# Fitting a minibinder to a MarR-type helix-turn-helix protein

The site on this target, an HTH marR-type domain-containing protein from Streptosporangiales, posed a problem of mixed chemistry. Aromatic and aliphatic side chains lay among acidic and basic ones, across several helices and a short loop. A binder had to cover the greasy surfaces without stranding charged groups away from water or a partner.

Target sequence: MDENLHRTVNAYRRLATMFNRAKTHERLTEAAGIRLDRPDVQILVTLLDAGEPRRIGMIAEALQVESPHVTRHVAALERRGLLERVRDPDDGRAWRIALTEDGAEAATACRRVTSDWFEGALKDWSESDQAELARLMDKLADDMYVHLKPQLDRTSSAR

The starting binder had 64 residues, forming two helices and a terminal loop: DLAEFLAEFAGFFLFMLQWAASALDAELARRGDTREVRRRRERRHAFRRLVLRYLRRHGLYHWH

This is the structural model for those sequences.
């Protein structure tokens, strides 16, 4: 393993340790002014990113959790006015879950807190260095996907 | 333990990726490249799902 890779892995390890000690969820919800637990935020953000209503099963697949867990949280968010059910446009007998205006506002607020947090941490960086970090992070995600996908597919075949 | 290291790494990495995505998508959208914004978003979602599936299989995915 070359020296640059060792330095990068070690830097990530230190950052991951620091991140896991911080009460990130509590800080995110406090900054957004929203009382939501982690599953609720993940459901809202998943729907915000989708840009359209989704069936429970689609949400469960995106989050890699069992559908009954999603159903329970959706029901609670619906009672709080953050989600609503709409008719599936392709099958009028089926329902999809949509963000309400309040739900979209909550999800956007959570996303903005993350961005503001990084902007604060990187405030002394040049604009070009910030852009390069963002590009390299996105590239790393692409390359890791290609690397991990065969490994996960092999594991899912084993019982 | 490698699986526990990856669980800690993945959480922080996904957190950072969310920031990077916001910056990149905004720049591409400003240039009118909305198809590329959607394509990159789909790739990031696929990556997130793959990571979460991996952690789930190793008993390290804690949704609560």
């Amino acid at each position: 393993m070359d020296e640059n890779l060792h330095r990068t892995v070690n830097a990530y390890r230190r950052l991951a340790t620091m991140f896991n000690r911080a009460k990130t969820h509590e800080r995110l919800t406090e900054a957004a002014g929203i009382r939501l637990d982690r599953p609720d935020v993940q459901i809202l953000v998943t729907l915000l990113d989708a840009g359209e209503p989704r069936r429970i099963g689609m949400i469960a697949e995106a989050l890699q959790v069992e559908s009954p867990h999603v159903t329970r949280h959706v029901a609670a968010l619906e009672r709080r006015g953050l989600l609503e059910r709409v008719r599936d446009p392709d099958d009028g007998r089926a329902w999809r879950i949509a963000l309400t205006e309040d739900g979209a506002e909550a999800a956007t607020a959570c996303r903005r807190v993350t961005s503001d947090w990084f902007e604060g941490a990187l405030k002394d960086w040049s604009e070009s260095d910030q852009a390069e970090l963002a590009r390299l992070m996105d590239k790393l995600a692409d390359d890791m996907y290609v690397h991990l996908k065969p490994q996960l597919d092999r594991t899912s075949s084993a019982r | 333990d490698l699986a526990e290291f990856l669980a800690e790494f993945a959480g922080f990495f996904l957190f950072m990726l969310q920031w990077a995505a916001s910056a990149l998508d905004a720049e591409l959208a400003r240039r009118g490249d909305t198809r590329e914004v959607r394509r990159r978003r789909e790739r990031r979602h696929a990556f997130r799902r793959l990571v979460l599936r991996y952690l789930r299989r190793h008993g390290l995915y804690h949704w609560h």

All structures were predicted, and every binding outcome was computed from those models rather than measured. Each candidate was built on, and compared with, the best design up to that point, called the baseline.

## 1. W63->M

W63->M was flagged for a large predicted loss of affinity. In the binder's terminal loop, W63 had nestled among target P39, I43, L63, V65, H69, V70 and H73 and hydrogen-bonded to Q42. Methionine reached only part of this pocket and lost the hydrogen bond. The site probably needed the indole's breadth and perhaps its NH donor, so tryptophan stayed.

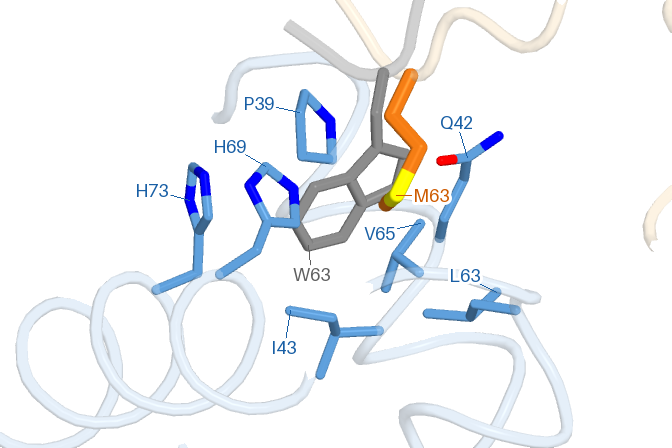
W63->M beside target P39, Q42, I43, V65 and H69, with the old side chain gray, the new one orange and target residues blue. In every panel, a dashed line is a polar contact in that particular model; the text goes by what most predictions agree on, which may be fewer bonds.

## 2. A46->M + Y61->M

Predicted binding with A46->M + Y61->M worsened sharply. Binder A46, in the second helix, had rested against target Y145, while loop residue Y61 had hydrogen-bonded to the backbone of target L63 and lain against Q64 and V65. The candidate could not be placed reliably on the target, leaving its new contacts unknown. Neither substitution could be blamed alone, and neither was kept.

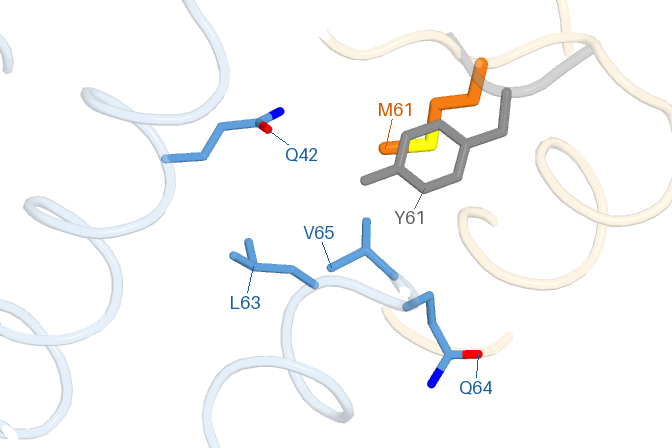
Y61->M near target Q42, L63, Q64 and V65.

## 3. Q18->A

Q18->A left a weaker binder in the prediction. From the first helix, Q18 had leaned on target R111, whereas alanine found no lasting partner. Nearby, binder F13 lost target L140 and A141, and binder F15 lost W117. The longer side chain may have helped seat the helix, and it was retained.

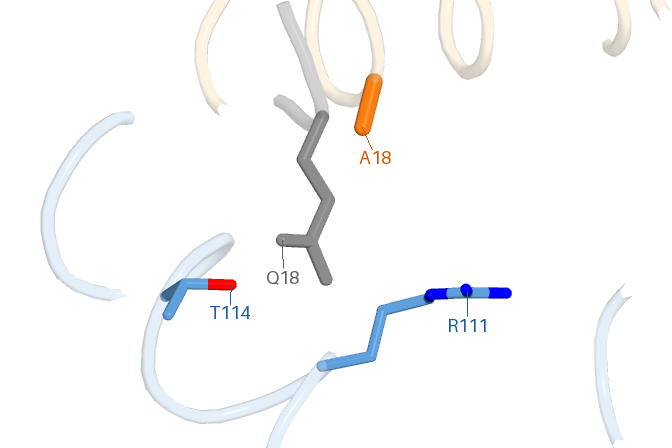
Q18->A with target R111 and T114.

## 4. F5->H

Against the baseline, F5->H was predicted to bind worse. Early in the first helix, F5 had only grazed target R13, and histidine made no consistent contact. So marginal an interaction hardly explained the decline. Phenylalanine remained.

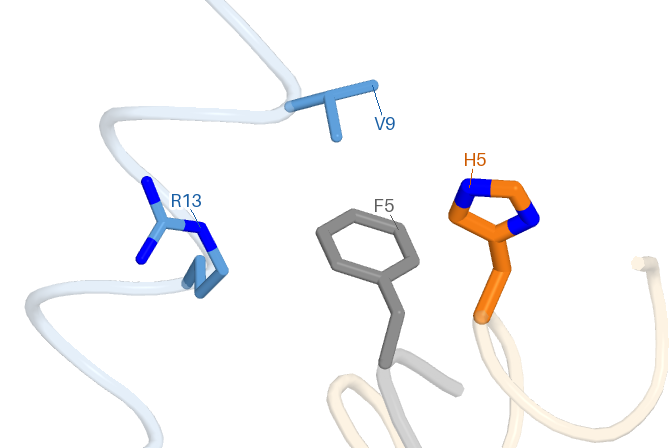
F5->H near target V9 and R13.

## 5. A20->M

In this binder, A20->M reduced modelled binding. The first-helix alanine had sat against target A134. Methionine reached instead to target F118 and L133, while binder W19 lost L133 and A134. The longer chain seemed to compete with its neighbour for space, and it was dropped.

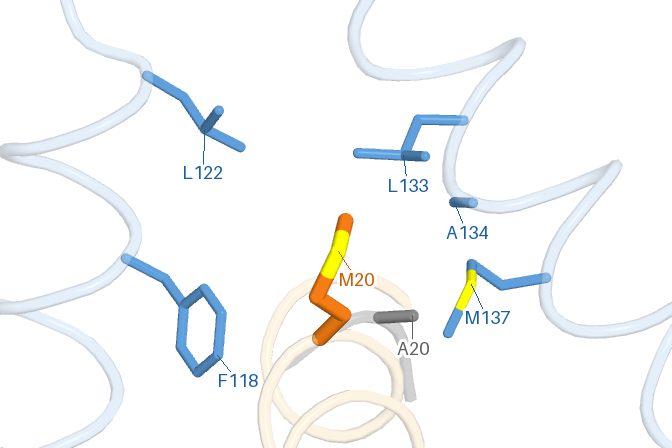
A20->M among target F118, L122, L133, A134 and M137.

## 6. F12->R

The F12->R variant was expected to bind less tightly than the baseline. Binder F12, in the first helix, had covered target Y12, L15, A16 and F19. Arginine touched only target N20, and other contacts rearranged, including a new salt bridge from binder E8 to target R13. That apparently could not repay the loss of a ring on a hydrophobic patch, so F12 stayed.

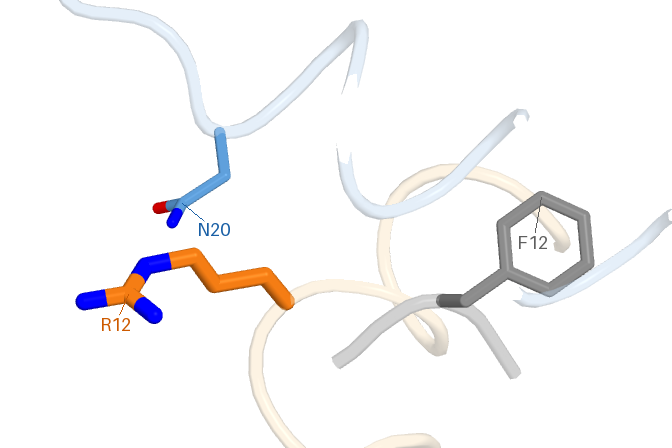
F12->R near target N20, with the old binder superimposed on the new pose.

## 7. W19->F

W19->F was flagged for a predicted loss of affinity. This first-helix tryptophan had spanned target F118, L122, L133 and A134, but phenylalanine held only F118. Aromatic character alone seemed insufficient, with the larger indole needed to bridge the target's helices. The baseline stood.

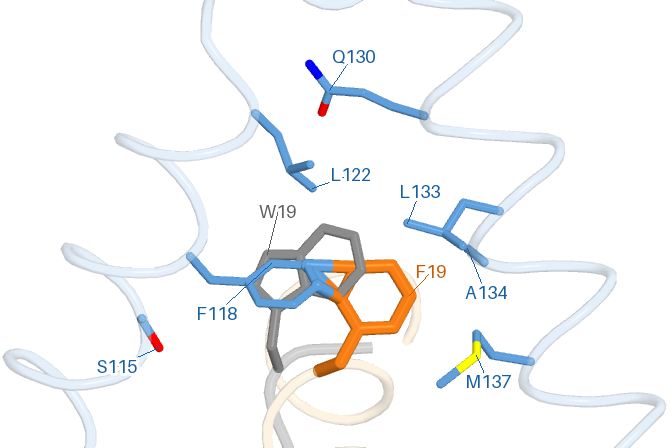
W19->F among target F118, L122, L133 and A134.

## 8. F12->D + Q18->S

Computed binding with F12->D + Q18->S worsened. Aspartate kept only target A16 from the patch that binder F12 had covered, and serine merely brushed target R111 and T114. Both substitutions shortened first-helix side chains, and one put a charge against nonpolar surface. Either could have contributed, and the pair was discarded.

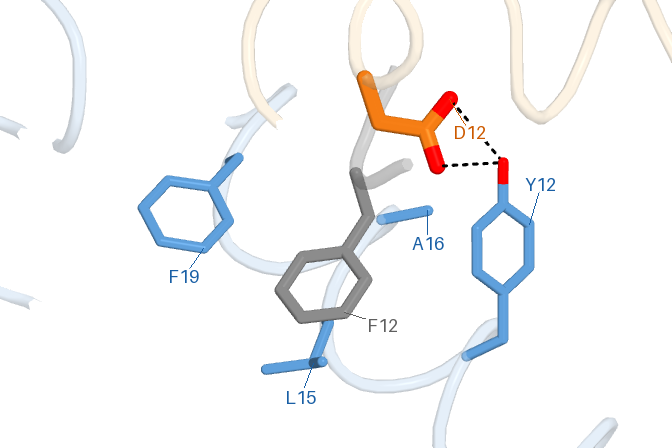
F12->D facing target Y12, L15, A16 and F19.

## 9. F9->Y + L24->I

F9->Y + L24->I left a stronger binder in the prediction. In the first helix, F9 had touched only target Y12. Tyrosine extended across R13 and A16 as well and made a hydrogen bond with Y12 involving backbone. Farther along, isoleucine kept target A134 and D138 but gave up R135.

Elsewhere, binder L6 gained target L152 and binder R41 gained D49, although some second-helix packing was lost. Broader coverage by tyrosine was a plausible benefit, but neither substitution was tested alone. Both entered the baseline.

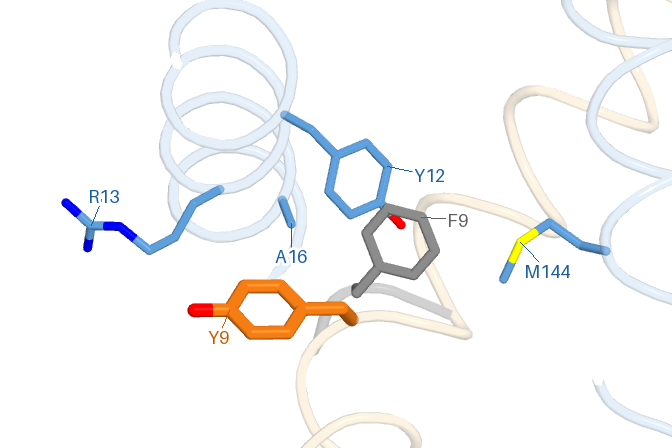
F9->Y beside target Y12, R13, A16 and M144.

## 10. M16->F

Against the new baseline, M16->F was predicted to bind better. The first-helix methionine had contacted target Y12, F118 and M137. Phenylalanine exchanged Y12 for L133, and binder Q18 gained target T114. A rigid ring probably filled this hydrophobic hollow better than a flexible chain. The substitution was carried forward.

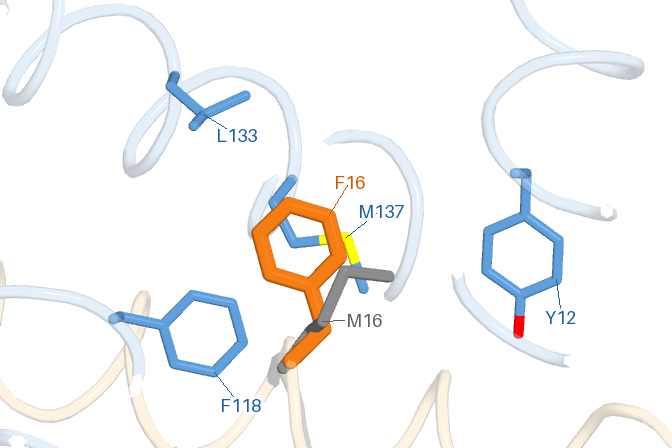
M16->F among target Y12, F118, L133 and M137.

## 11. L50->E

L50->E did not appreciably alter modelled binding. In the second helix, L50 had lain against target Y145, K149 and L152. Glutamate gave up that packing and sat near the like-charged target D153, while binder L2 and L6 lost L152. These changes looked unfavorable and did not explain the even result. Leucine stayed.

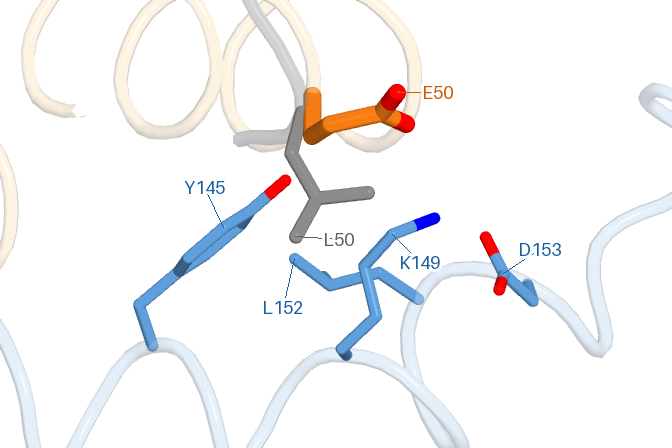
L50->E near target Y145, K149, L152 and D153.

## 12. L50->H

The L50->H variant was expected to bind less tightly than the baseline. Histidine kept target Y145 and L152, lost K149 and hydrogen-bonded to D153. Binder L2 and L6 again lost target L152, but that had also happened with glutamate at no evident cost. The contacts did not show why histidine fared worse, a reminder that an added hydrogen bond need not help. It was not adopted.

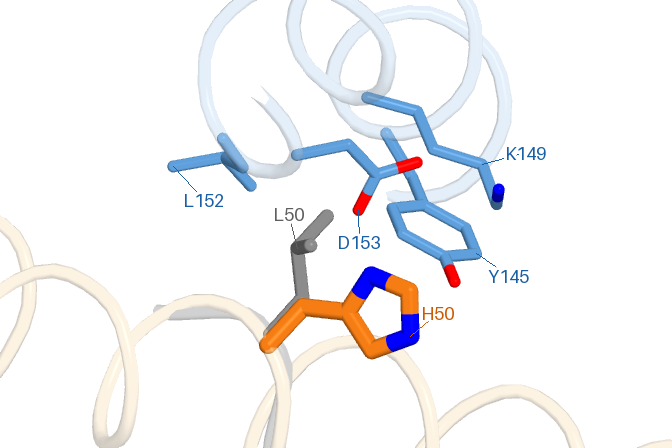
L50->H near target Y145, K149, L152 and D153.

## 13. A20->F

A20->F was flagged for a large predicted loss of affinity. Alanine had fitted against target A134 and M137. The ring contacted L122, L133 and A134, while binder F15, F16 and Q18 lost target W117, L133 and R111, respectively. As with methionine, extra bulk here appeared to unsettle the surrounding helix face, and alanine remained.

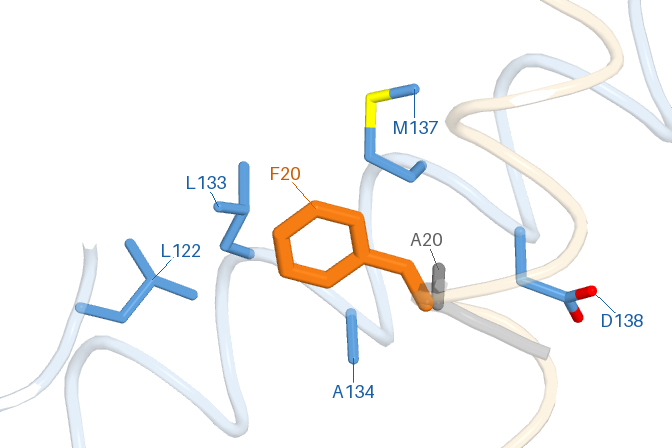
A20->F among target L122, L133, A134, M137 and D138.

## 14. E8->D

Predicted binding with E8->D worsened greatly. Both first-helix acids made a hydrogen bond with target N20 involving backbone, and the only contact lost was between binder R57 and the backbone of target R154. This scarcely accounted for so large a drop. Aspartate's poorer helix propensity might have contributed. Glutamate was kept.

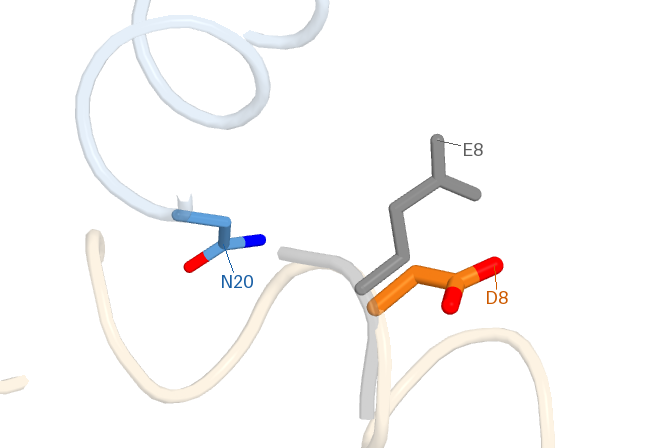
E8->D beside target N20.

## 15. F12->S

F12->S left a much weaker binder in the prediction. Serine touched target A16 but abandoned Y12, L15 and F19, and binder Q18, A20 and F47 also lost contacts. Because serine is neutral, unwanted charge could not be the whole story at this position. The missing hydrophobic ring was the likelier common cause, and F12 was retained.

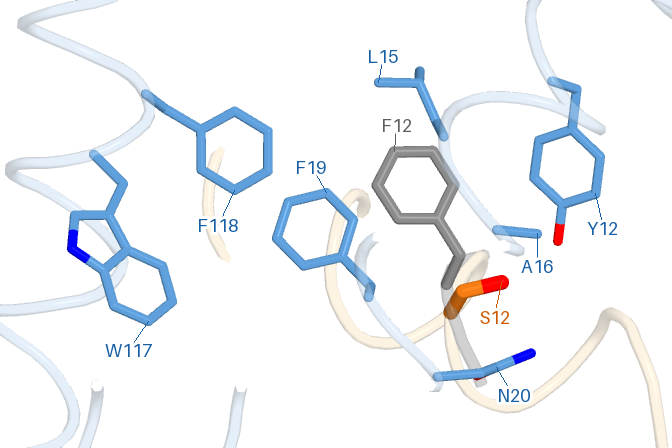
F12->S facing target Y12, L15, A16, F19 and W117.

## 16. R53->S

Against the baseline, R53->S was predicted to bind about equally well. The second-helix arginine had formed a salt bridge with target E61 and rested on Q64. Serine lost the bridge but kept Q64 and hydrogen-bonded to it. Either that bond compensated or the ion pair had been worth little. The baseline was unchanged.

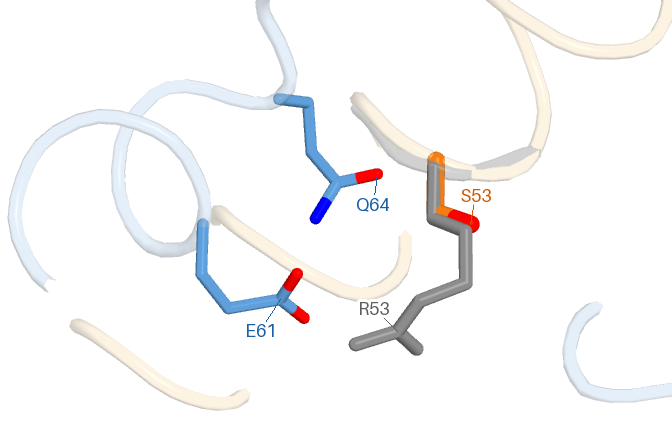
R53->S with target E61 and Q64.

## 17. L14->F

In this binder, L14->F boosted modelled binding. Neither side chain at this first-helix position made sustained contact with the target. Elsewhere, binder F47 gained target M144 and binder R49 gained Q64, while binder F13, I24 and A46 each lost a partner. Any benefit was presumably indirect, perhaps through packing within the binder, but the contacts did not establish it. The substitution was kept.

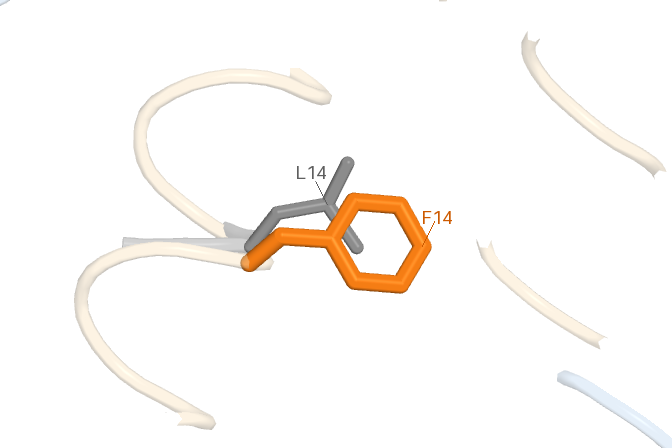
L14->F, with no target residue close enough to be drawn.

## What the predictions favored

Candidate 17 was the best design overall, carrying F9->Y + L14->F + M16->F + L24->I. It had a confidently modelled interface and was predicted to bind far better than the starting design.

Final sequence: DLAEFLAEYAGFFFFFLQWAASAIDAELARRGDTREVRRRRERRHAFRRLVLRYLRRHGLYHWH

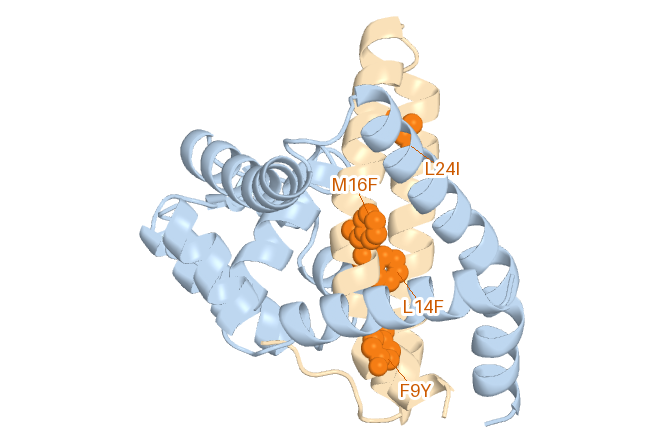
The whole final complex, with the target pale blue, the binder pale orange and side chains that differ from the start as orange spheres.

The predictions favored an aromatic face on the binder's first helix. Binder F12 covered the patch around target L15 and F19, while binder F16 and W19 shared the hollow around F118 and L133. Binder F13 and F15, never varied, extended this face, and Y9 was favored in combination with I24. Beside these rings, the models preferred a small alanine at position 20, glutamine over alanine at 18 and glutamate over aspartate at 8. For less clear reasons, they also preferred phenylalanine at 5 and 14.

In the loop, the predictions strongly favored W63, a broad ring with a donor for target Q42. On the second helix, binder F47 lay against target Y145, and R40 and R43 paired with target D138 and D142, although these contacts went untested. Position 53 tolerated serine, and position 50 tolerated glutamate but not histidine.

The changes to avoid, by these predictions, were shrinking the tryptophans, making position 12 polar or charged, crowding position 20, and putting methionine at both 46 and 61.